Nanobody binding to a glutaredoxin-like protein from unclassified Caudoviricetes

Target: MENTDNRYTLWTKEIGFCPKCMMAKQVLEANGVEFVERAIDSEENLAHLETFKSIGISSAPIITKGVTTDRLEVVSTGFEPDILAKL

Starting nanobody: QVQLVESGGGLVQAGGSLRLSCAASGSTSSIIFMGWYRQAPGKQREVVATSYITGMTYYADSVKGRFTISRDNDKNTVDLQMNNLKPEDTADYYCRAEDEYSTFENDGYWGQGTQVTVSS

This is the structural model for those sequences.
């Protein structure tokens, strides 16, 4: 199957500092997990940010699976190292 | 509700060492990250190293192998041992703490900074 539907996205906070984001990225890289990184608080992603907030997600990082907004599965929110280690 | 106090900055010759220390006081029971950031004149503030409450660490590439972060959860302190210092390490160094309730709008807690100057 094409990897586009199974792609992990690490949504990070670019404004200010996000040690949870830095640590999550480090864990994903150490476990060989393929992902793309996107800034949830950039202007281009404000619609995604509002969608996440609308379902009760209030902190970075967010890890999703899938490539379109209607097919995104939320895999993890905040820093959840046990979940990250098993991807 | 959290106060951070840094110490240990100063003037040192290139190749030398310094140890920075940061003590947290106040409502410290929810702190999960403590770390060090720096800002050189005319540059943006950048991460140097950070420590998660379980002992997991992160280092900026520019300091890996030269700097070591250590944390004492009982004393709510985080130290930065800086070895083999270079002139490009000259900056104001800031302690930062983040609690478990941080949100997209969280600013964390910052110290006032301690200056490190590395002369060539």

The site has two parts. The target's Pro19, Lys20, Met22 and Met23 form a helical face flanked by Phe17 and Phe79, while its Ile40, Leu49, Lys53, Ile62 and the loop from Ile57 to Ala60 form a pocket. Numbering runs sequentially along each chain, without an antibody scheme. All structures and binding outcomes here are computed estimates, and none has been measured. Each mutant carries replacements in the binder and is built on and compared with the incumbent, the best design so far.

F33N replaces a CDR1 phenylalanine that rests against the target's Pro19, Lys20, Met23 and Phe79. It is likely a setback. The mutant has no reliably modelled pose, perhaps because a small polar amide cannot cover this largely nonpolar patch.

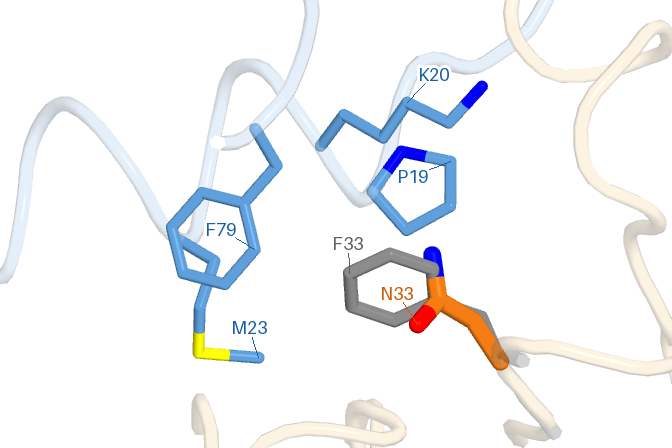
F33N laid onto the earlier pose, with the old side chain gray, the new one orange, and target Pro19, Lys20, Met23 and Phe79 blue. Dashes in these pictures mark polar contacts in a single prediction; the discussion ignores those that don't recur across predictions.

E100L and S102R change CDR3, where Glu100 has no consistent contact and Ser102 hydrogen-bonds to the target's Lys20. The pair appears detrimental to predicted binding, and the pose becomes uncertain. Removing an acid and adding a base near a target lysine may be unfavorable, though the two effects cannot be separated.

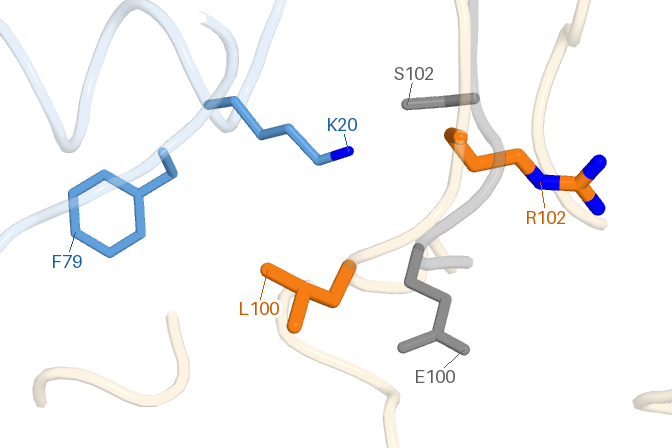
S102R and E100L with target Lys20 and Phe79.

R96K and F104Y also change CDR3. Arg96 hydrogen-bonds to the backbone of the target's Phe17, while Phe104 fills the pocket and pairs backbone to backbone with the target's Ser58. The prediction is a probable loss in affinity, with no dependable pose. Lysine may miss arginine's hydrogen bond, or the tyrosine hydroxyl may fit poorly among the pocket's nonpolar side chains.

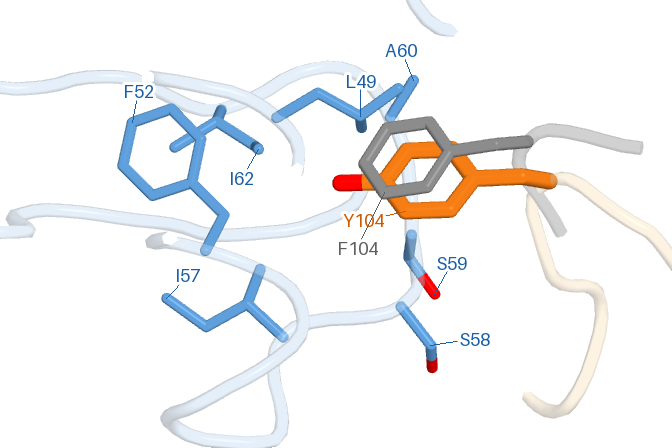
F104Y with target Leu49, Phe52, Ile57 to Ala60 and Ile62.

E98D and F104W alter that same pocket residue along with Glu98, which lies against the target's Pro19 and forms a salt bridge with its Lys20. The binder bearing both is predicted to engage the target far more tightly than the incumbent does, and takes its place. Trp104 keeps the pocket contacts and adds hydrogen bonds to the backbone of the target's Ile57 and Ser58. Asp98 stays on Pro19 without the salt bridge, and the binder's Asn106 loses a backbone hydrogen bond to the target's Lys13. The larger indole, with its NH donor, is a plausible source of the gain, but it is not tested alone.

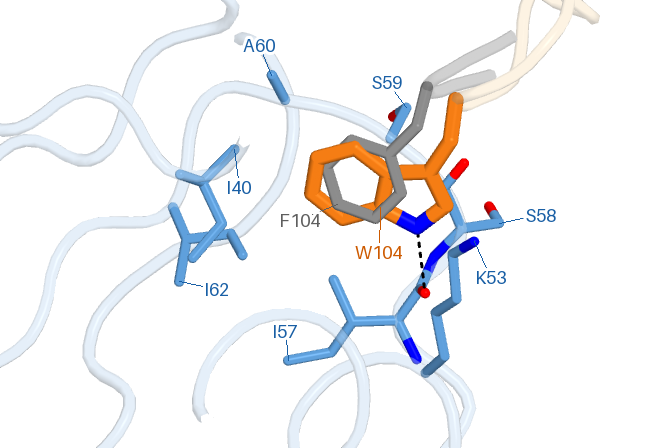
F104W with target Ile40, Lys53, Ile57 to Ala60 and Ile62.

T57Y replaces a CDR2 threonine whose backbone hydrogen-bonds to the target's Gln26. It is likely a major setback, and the mutant cannot be placed with confidence. A backbone bond does not require threonine, so the contacts offer no direct explanation, although the bulky ring could disturb the local conformation.

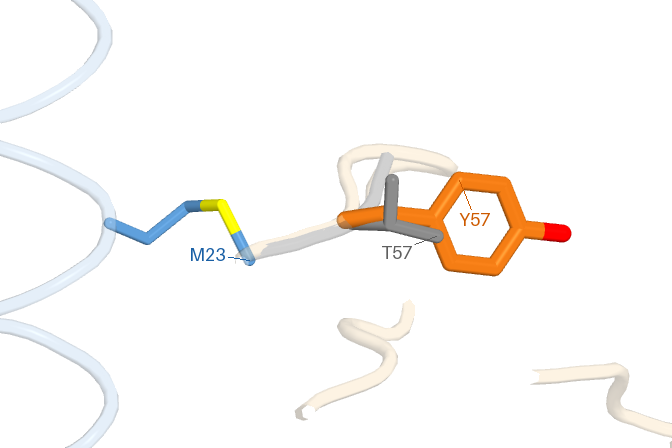
T57Y laid onto the earlier pose, with target Met23.

S102E replaces the serine that hydrogen-bonds to the target's Lys20. It appears beneficial to predicted binding and joins the incumbent. Glu102 only grazes the target's Lys13, Phe17, Lys20, Ser58 and Ser59. With no salt bridge formed, the benefit may come from general attraction between the acid and the nearby lysines.

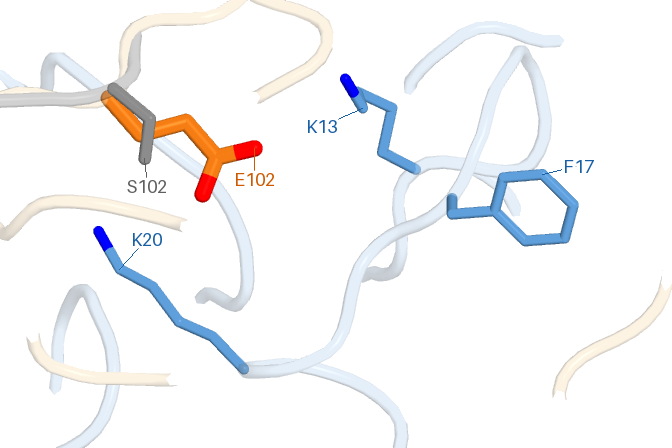
S102E with target Lys13, Phe17 and Lys20.

T50F and T103G replace two lightly engaged threonines. In the incumbent, Thr50 of CDR2 just brushes the target's Pro19 and Met23, and Thr103 its Ser58 and Ser59. The estimate is a probable gain in affinity, and both are carried forward. Phe50 sits against the target's Pro19, Met22 and Met23, while the binder's Tyr58 gives up Met23. Gly103 remains peripheral, but the backbones of binder Glu100 and Trp104 gain hydrogen bonds to target Lys20 and Lys13, respectively. Fuller nonpolar packing and a more pliable CDR3 could both contribute.

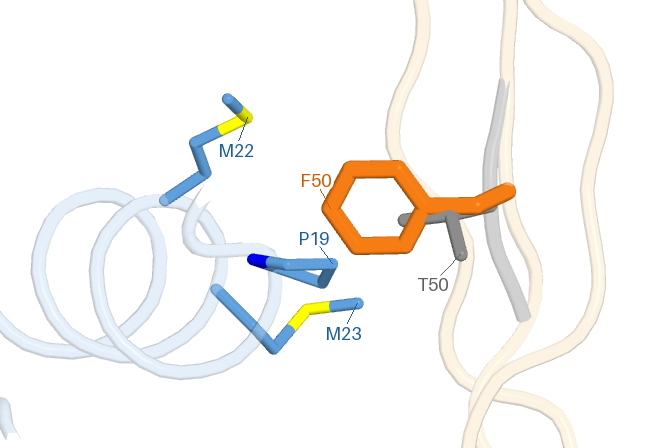
T50F with target Pro19, Met22 and Met23.

F50T and W104F restore two starting residues, replacing the ring on the target's Pro19, Met22 and Met23 and the indole in its pocket. This mutant is expected to bind far less tightly than the incumbent. Thr50 hardly reaches the helix. Phe104 still occupies the pocket and pairs with the Ser58 backbone, but lacks tryptophan's additional hydrogen bonds, and the bond from binder Glu100 to target Lys20 disappears. New contacts from binder Met56 and Tyr58 to target Val27 and Met23 apparently do not compensate. The result supports the two larger aromatics jointly.

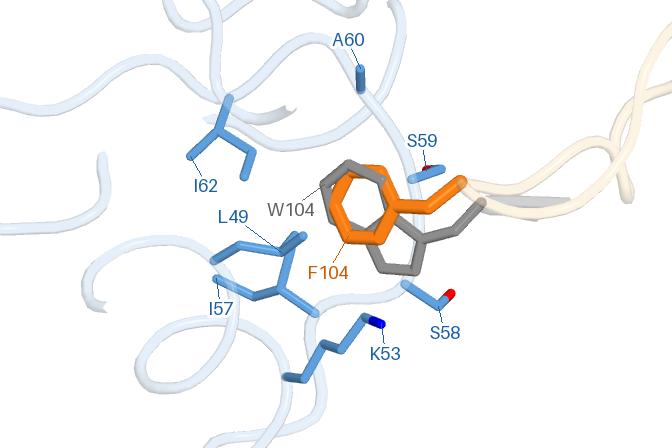
W104F with target Leu49, Lys53, Ile57 to Ala60 and Ile62.

Y52F removes the hydroxyl from a CDR2 tyrosine that leans on the target's Phe79. It is likely a severe setback, and no trustworthy pose emerges. The hydroxyl has no identified partner on the target, so the contacts leave this sensitivity unexplained.

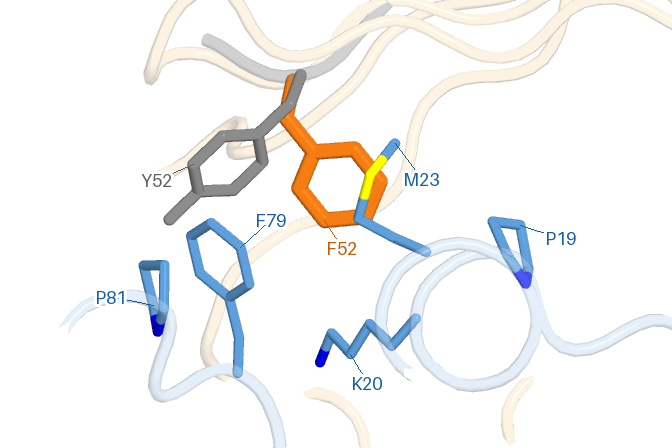
Y52F with target Pro19, Lys20, Met23, Phe79 and Pro81.

Y58F and E102D trim Tyr58, which rests on the target's Met22, and Glu102, which skims its Lys20 and Ser59. Together they appear inconsequential for predicted binding, and the incumbent stays. Phe58 keeps the Met22 contact and Asp102 remains at the margin. Preserving the ring and the negative charge may be enough at these positions.

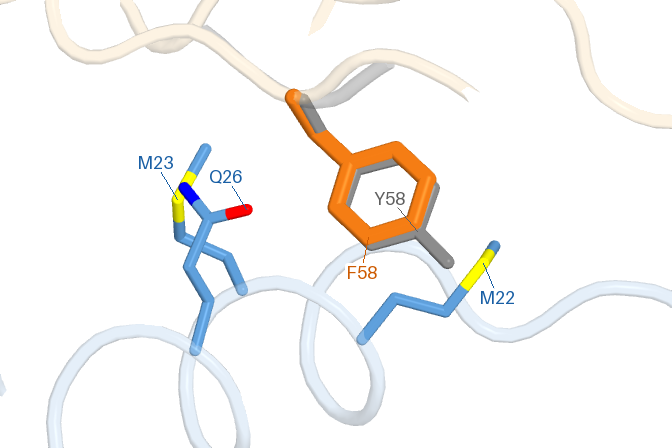
Y58F with target Met22, Met23 and Gln26.

F50L and R96E replace the ring on the target's Pro19, Met22 and Met23 and an arginine that now only brushes its Phe17 and Pro19. The modelled result is a probable loss in affinity. Leu50 retains Pro19 and Met22 but misses Met23, Glu96 makes little contact, and binder Glu100 loses its bond to target Lys20. Leucine may be too small for the patch, though the charge reversal could also be responsible.

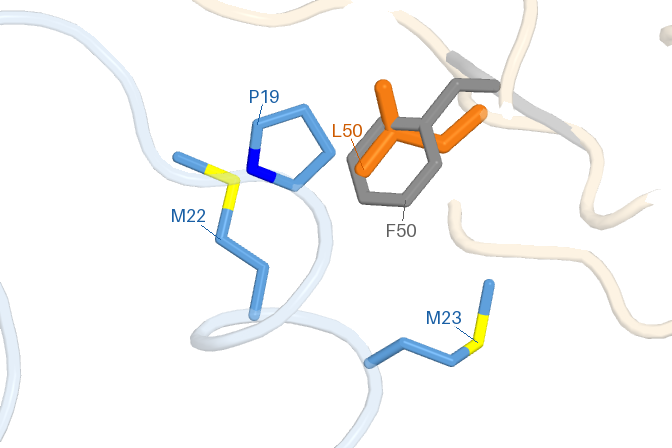
F50L with target Pro19, Met22 and Met23.

M56L and D98L put leucines in place of CDR2 Met56, which touches the target's Met23 and Phe79, and Asp98, which touches its Pro19. The binder bearing them is predicted to hold the target much less tightly than the incumbent does. Leu98 keeps Pro19, but Leu56 loses Met23, binder Phe50 loses both target methionines, and Glu100 loses its bond to Lys20. The binder's Tyr52, Arg96 and Glu102 gain, respectively, packing on target Met23, a hydrogen bond to the Phe17 backbone and a salt bridge with Lys13. The interface seems to shift, with the new contacts failing to repay the lost packing.

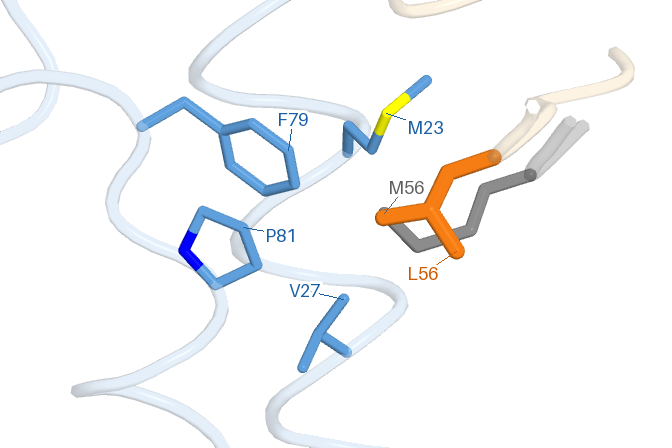
M56L with target Met23, Val27, Phe79 and Pro81.

F33I replaces the ring spanning the target's Pro19, Lys20, Met23 and Phe79. It is likely a step backward. Ile33 reaches only Pro19 and Lys20. The binder's Val47 and Tyr52 pick up target Phe17 and Met23, but its Asp98 and Glu100 lose Pro19 and Lys20. Together with the asparagine result, this suggests that position 33 needs the breadth of a ring as well as nonpolar character.

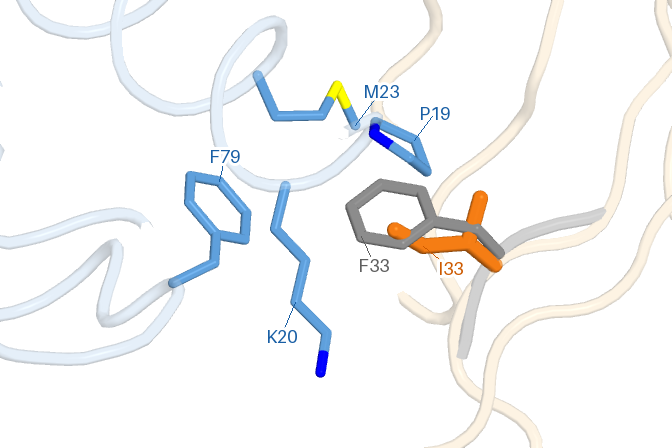
F33I with target Pro19, Lys20, Met23 and Phe79.

F50Y and W104T alter the phenylalanine on the target's helix and the tryptophan packed and hydrogen-bonded in its pocket. The pair appears highly detrimental to predicted binding, leaving the pose unresolved. Threonine would probably leave much of the pocket empty, and a hydroxyl may be unwelcome among the target's methionines, but neither effect is isolated.

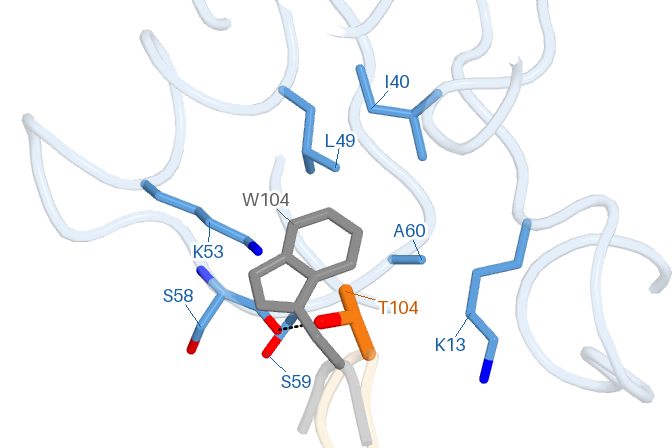
W104T with target Lys13, Ile40, Leu49, Lys53 and Ser58 to Ala60.

D98W and G103E enlarge Asp98, which lies on the target's Pro19, and Gly103, which grazes its Ser58 and Ser59. The prediction is probably a large loss in affinity. Trp98 keeps Pro19, Glu103 scarcely meets Ser58, and the backbone bond to target Lys20 passes from binder Glu100 to Asp99. The framework residues Arg45 and Trp110 both lose the target's Phe17, suggesting that the added bulk displaces CDR3 and its neighbors.

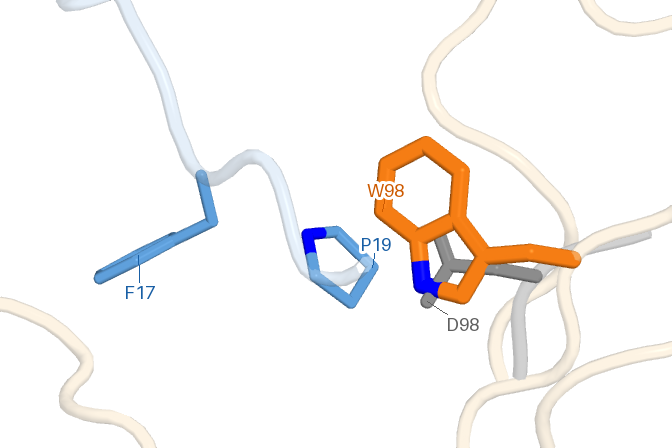
D98W with target Phe17 and Pro19.

I53Y replaces a CDR2 isoleucine with no consistent target contact. This binder is expected to engage the target about as tightly as the incumbent, which is retained. Tyr53 also stays clear of the target, which probably explains the tolerance, although binder Met56 gains a contact with target Pro81.

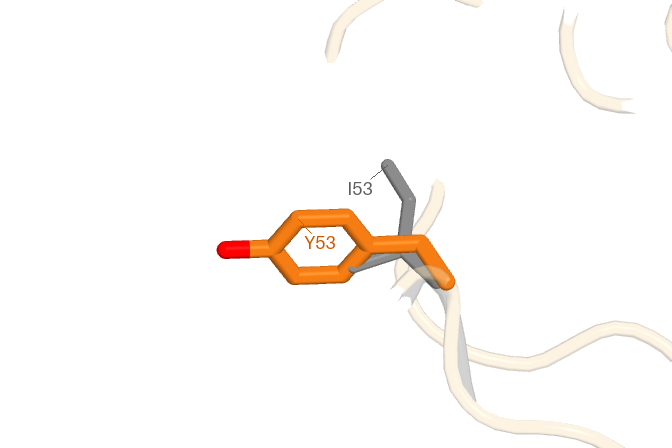
I53Y, with no target residue close enough to draw.

Y52L and E102Q replace the tyrosine on the target's Phe79 and the acid at the edge of its Lys20 and Ser59. They are likely a serious setback, and no convincing pose is found. Loss of the tyrosine could suffice, given Y52F, but neutralizing position 102 may add to it.

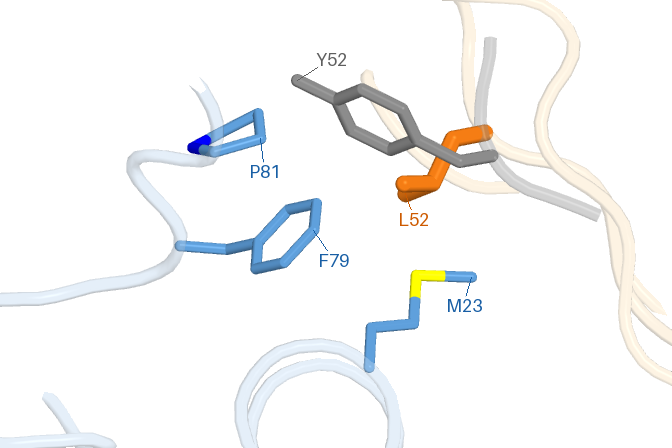
Y52L with target Met23, Phe79 and Pro81.

Y52K puts a flexible, charged side chain in place of the ring on the target's Phe79. It appears strongly detrimental to predicted binding, again without a settled pose. Lysine is probably ill suited to this nonpolar surface, but since phenylalanine also fares badly, something specific to tyrosine seems to matter.

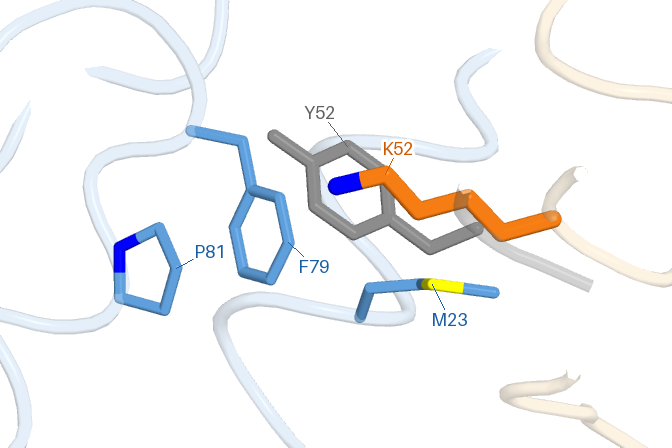
Y52K with target Met23, Phe79 and Pro81.

The best design overall carries T50F, E98D, S102E, T103G and F104W. It has a confidently modelled interface and is predicted to bind far better than the starting nanobody.

Final nanobody: QVQLVESGGGLVQAGGSLRLSCAASGSTSSIIFMGWYRQAPGKQREVVAFSYITGMTYYADSVKGRFTISRDNDKNTVDLQMNNLKPEDTADYYCRADDEYEGWENDGYWGQGTQVTVSS

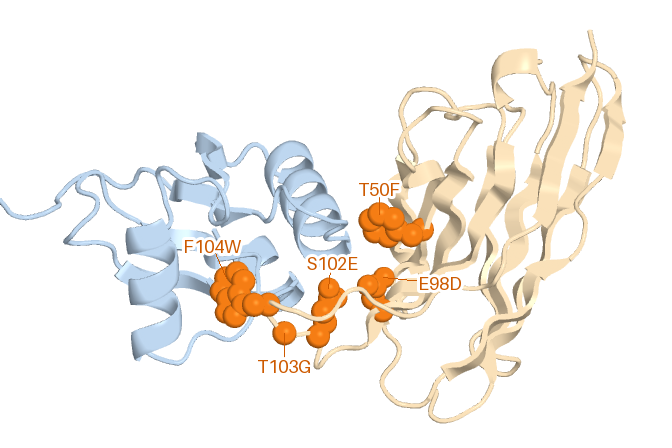
The final complex, with the target pale blue, the binder pale orange and the side chains that differ from the start as orange spheres.

For this target, the predictions favor aromatic coverage of both parts of the site. The binder's Trp104 fills the pocket and hydrogen-bonds to the loop backbone, while its Phe33 and Phe50 cover the helix from target Pro19 to Met23. Binder Tyr52 and Met56 meet target Phe79, the Thr57 backbone bonds to Gln26, and framework Tyr37, Arg45 and Trp110 surround Phe17. An acid is favored at binder position 102, near the target's lysines. The best design also has small residues at 98 and 103, although these, like Phe50 and Trp104, are only ever changed alongside another position.

The predictions argue against smaller side chains at binder positions 33, 50 and 104, against replacing Tyr52 even with phenylalanine, and against tyrosine at 57. With less certainty, they disfavor hydrophobic bulk at 98 and leucine at 56. Tyrosine at 53, and phenylalanine at 58 paired with aspartate at 102, are tolerated without a predicted gain.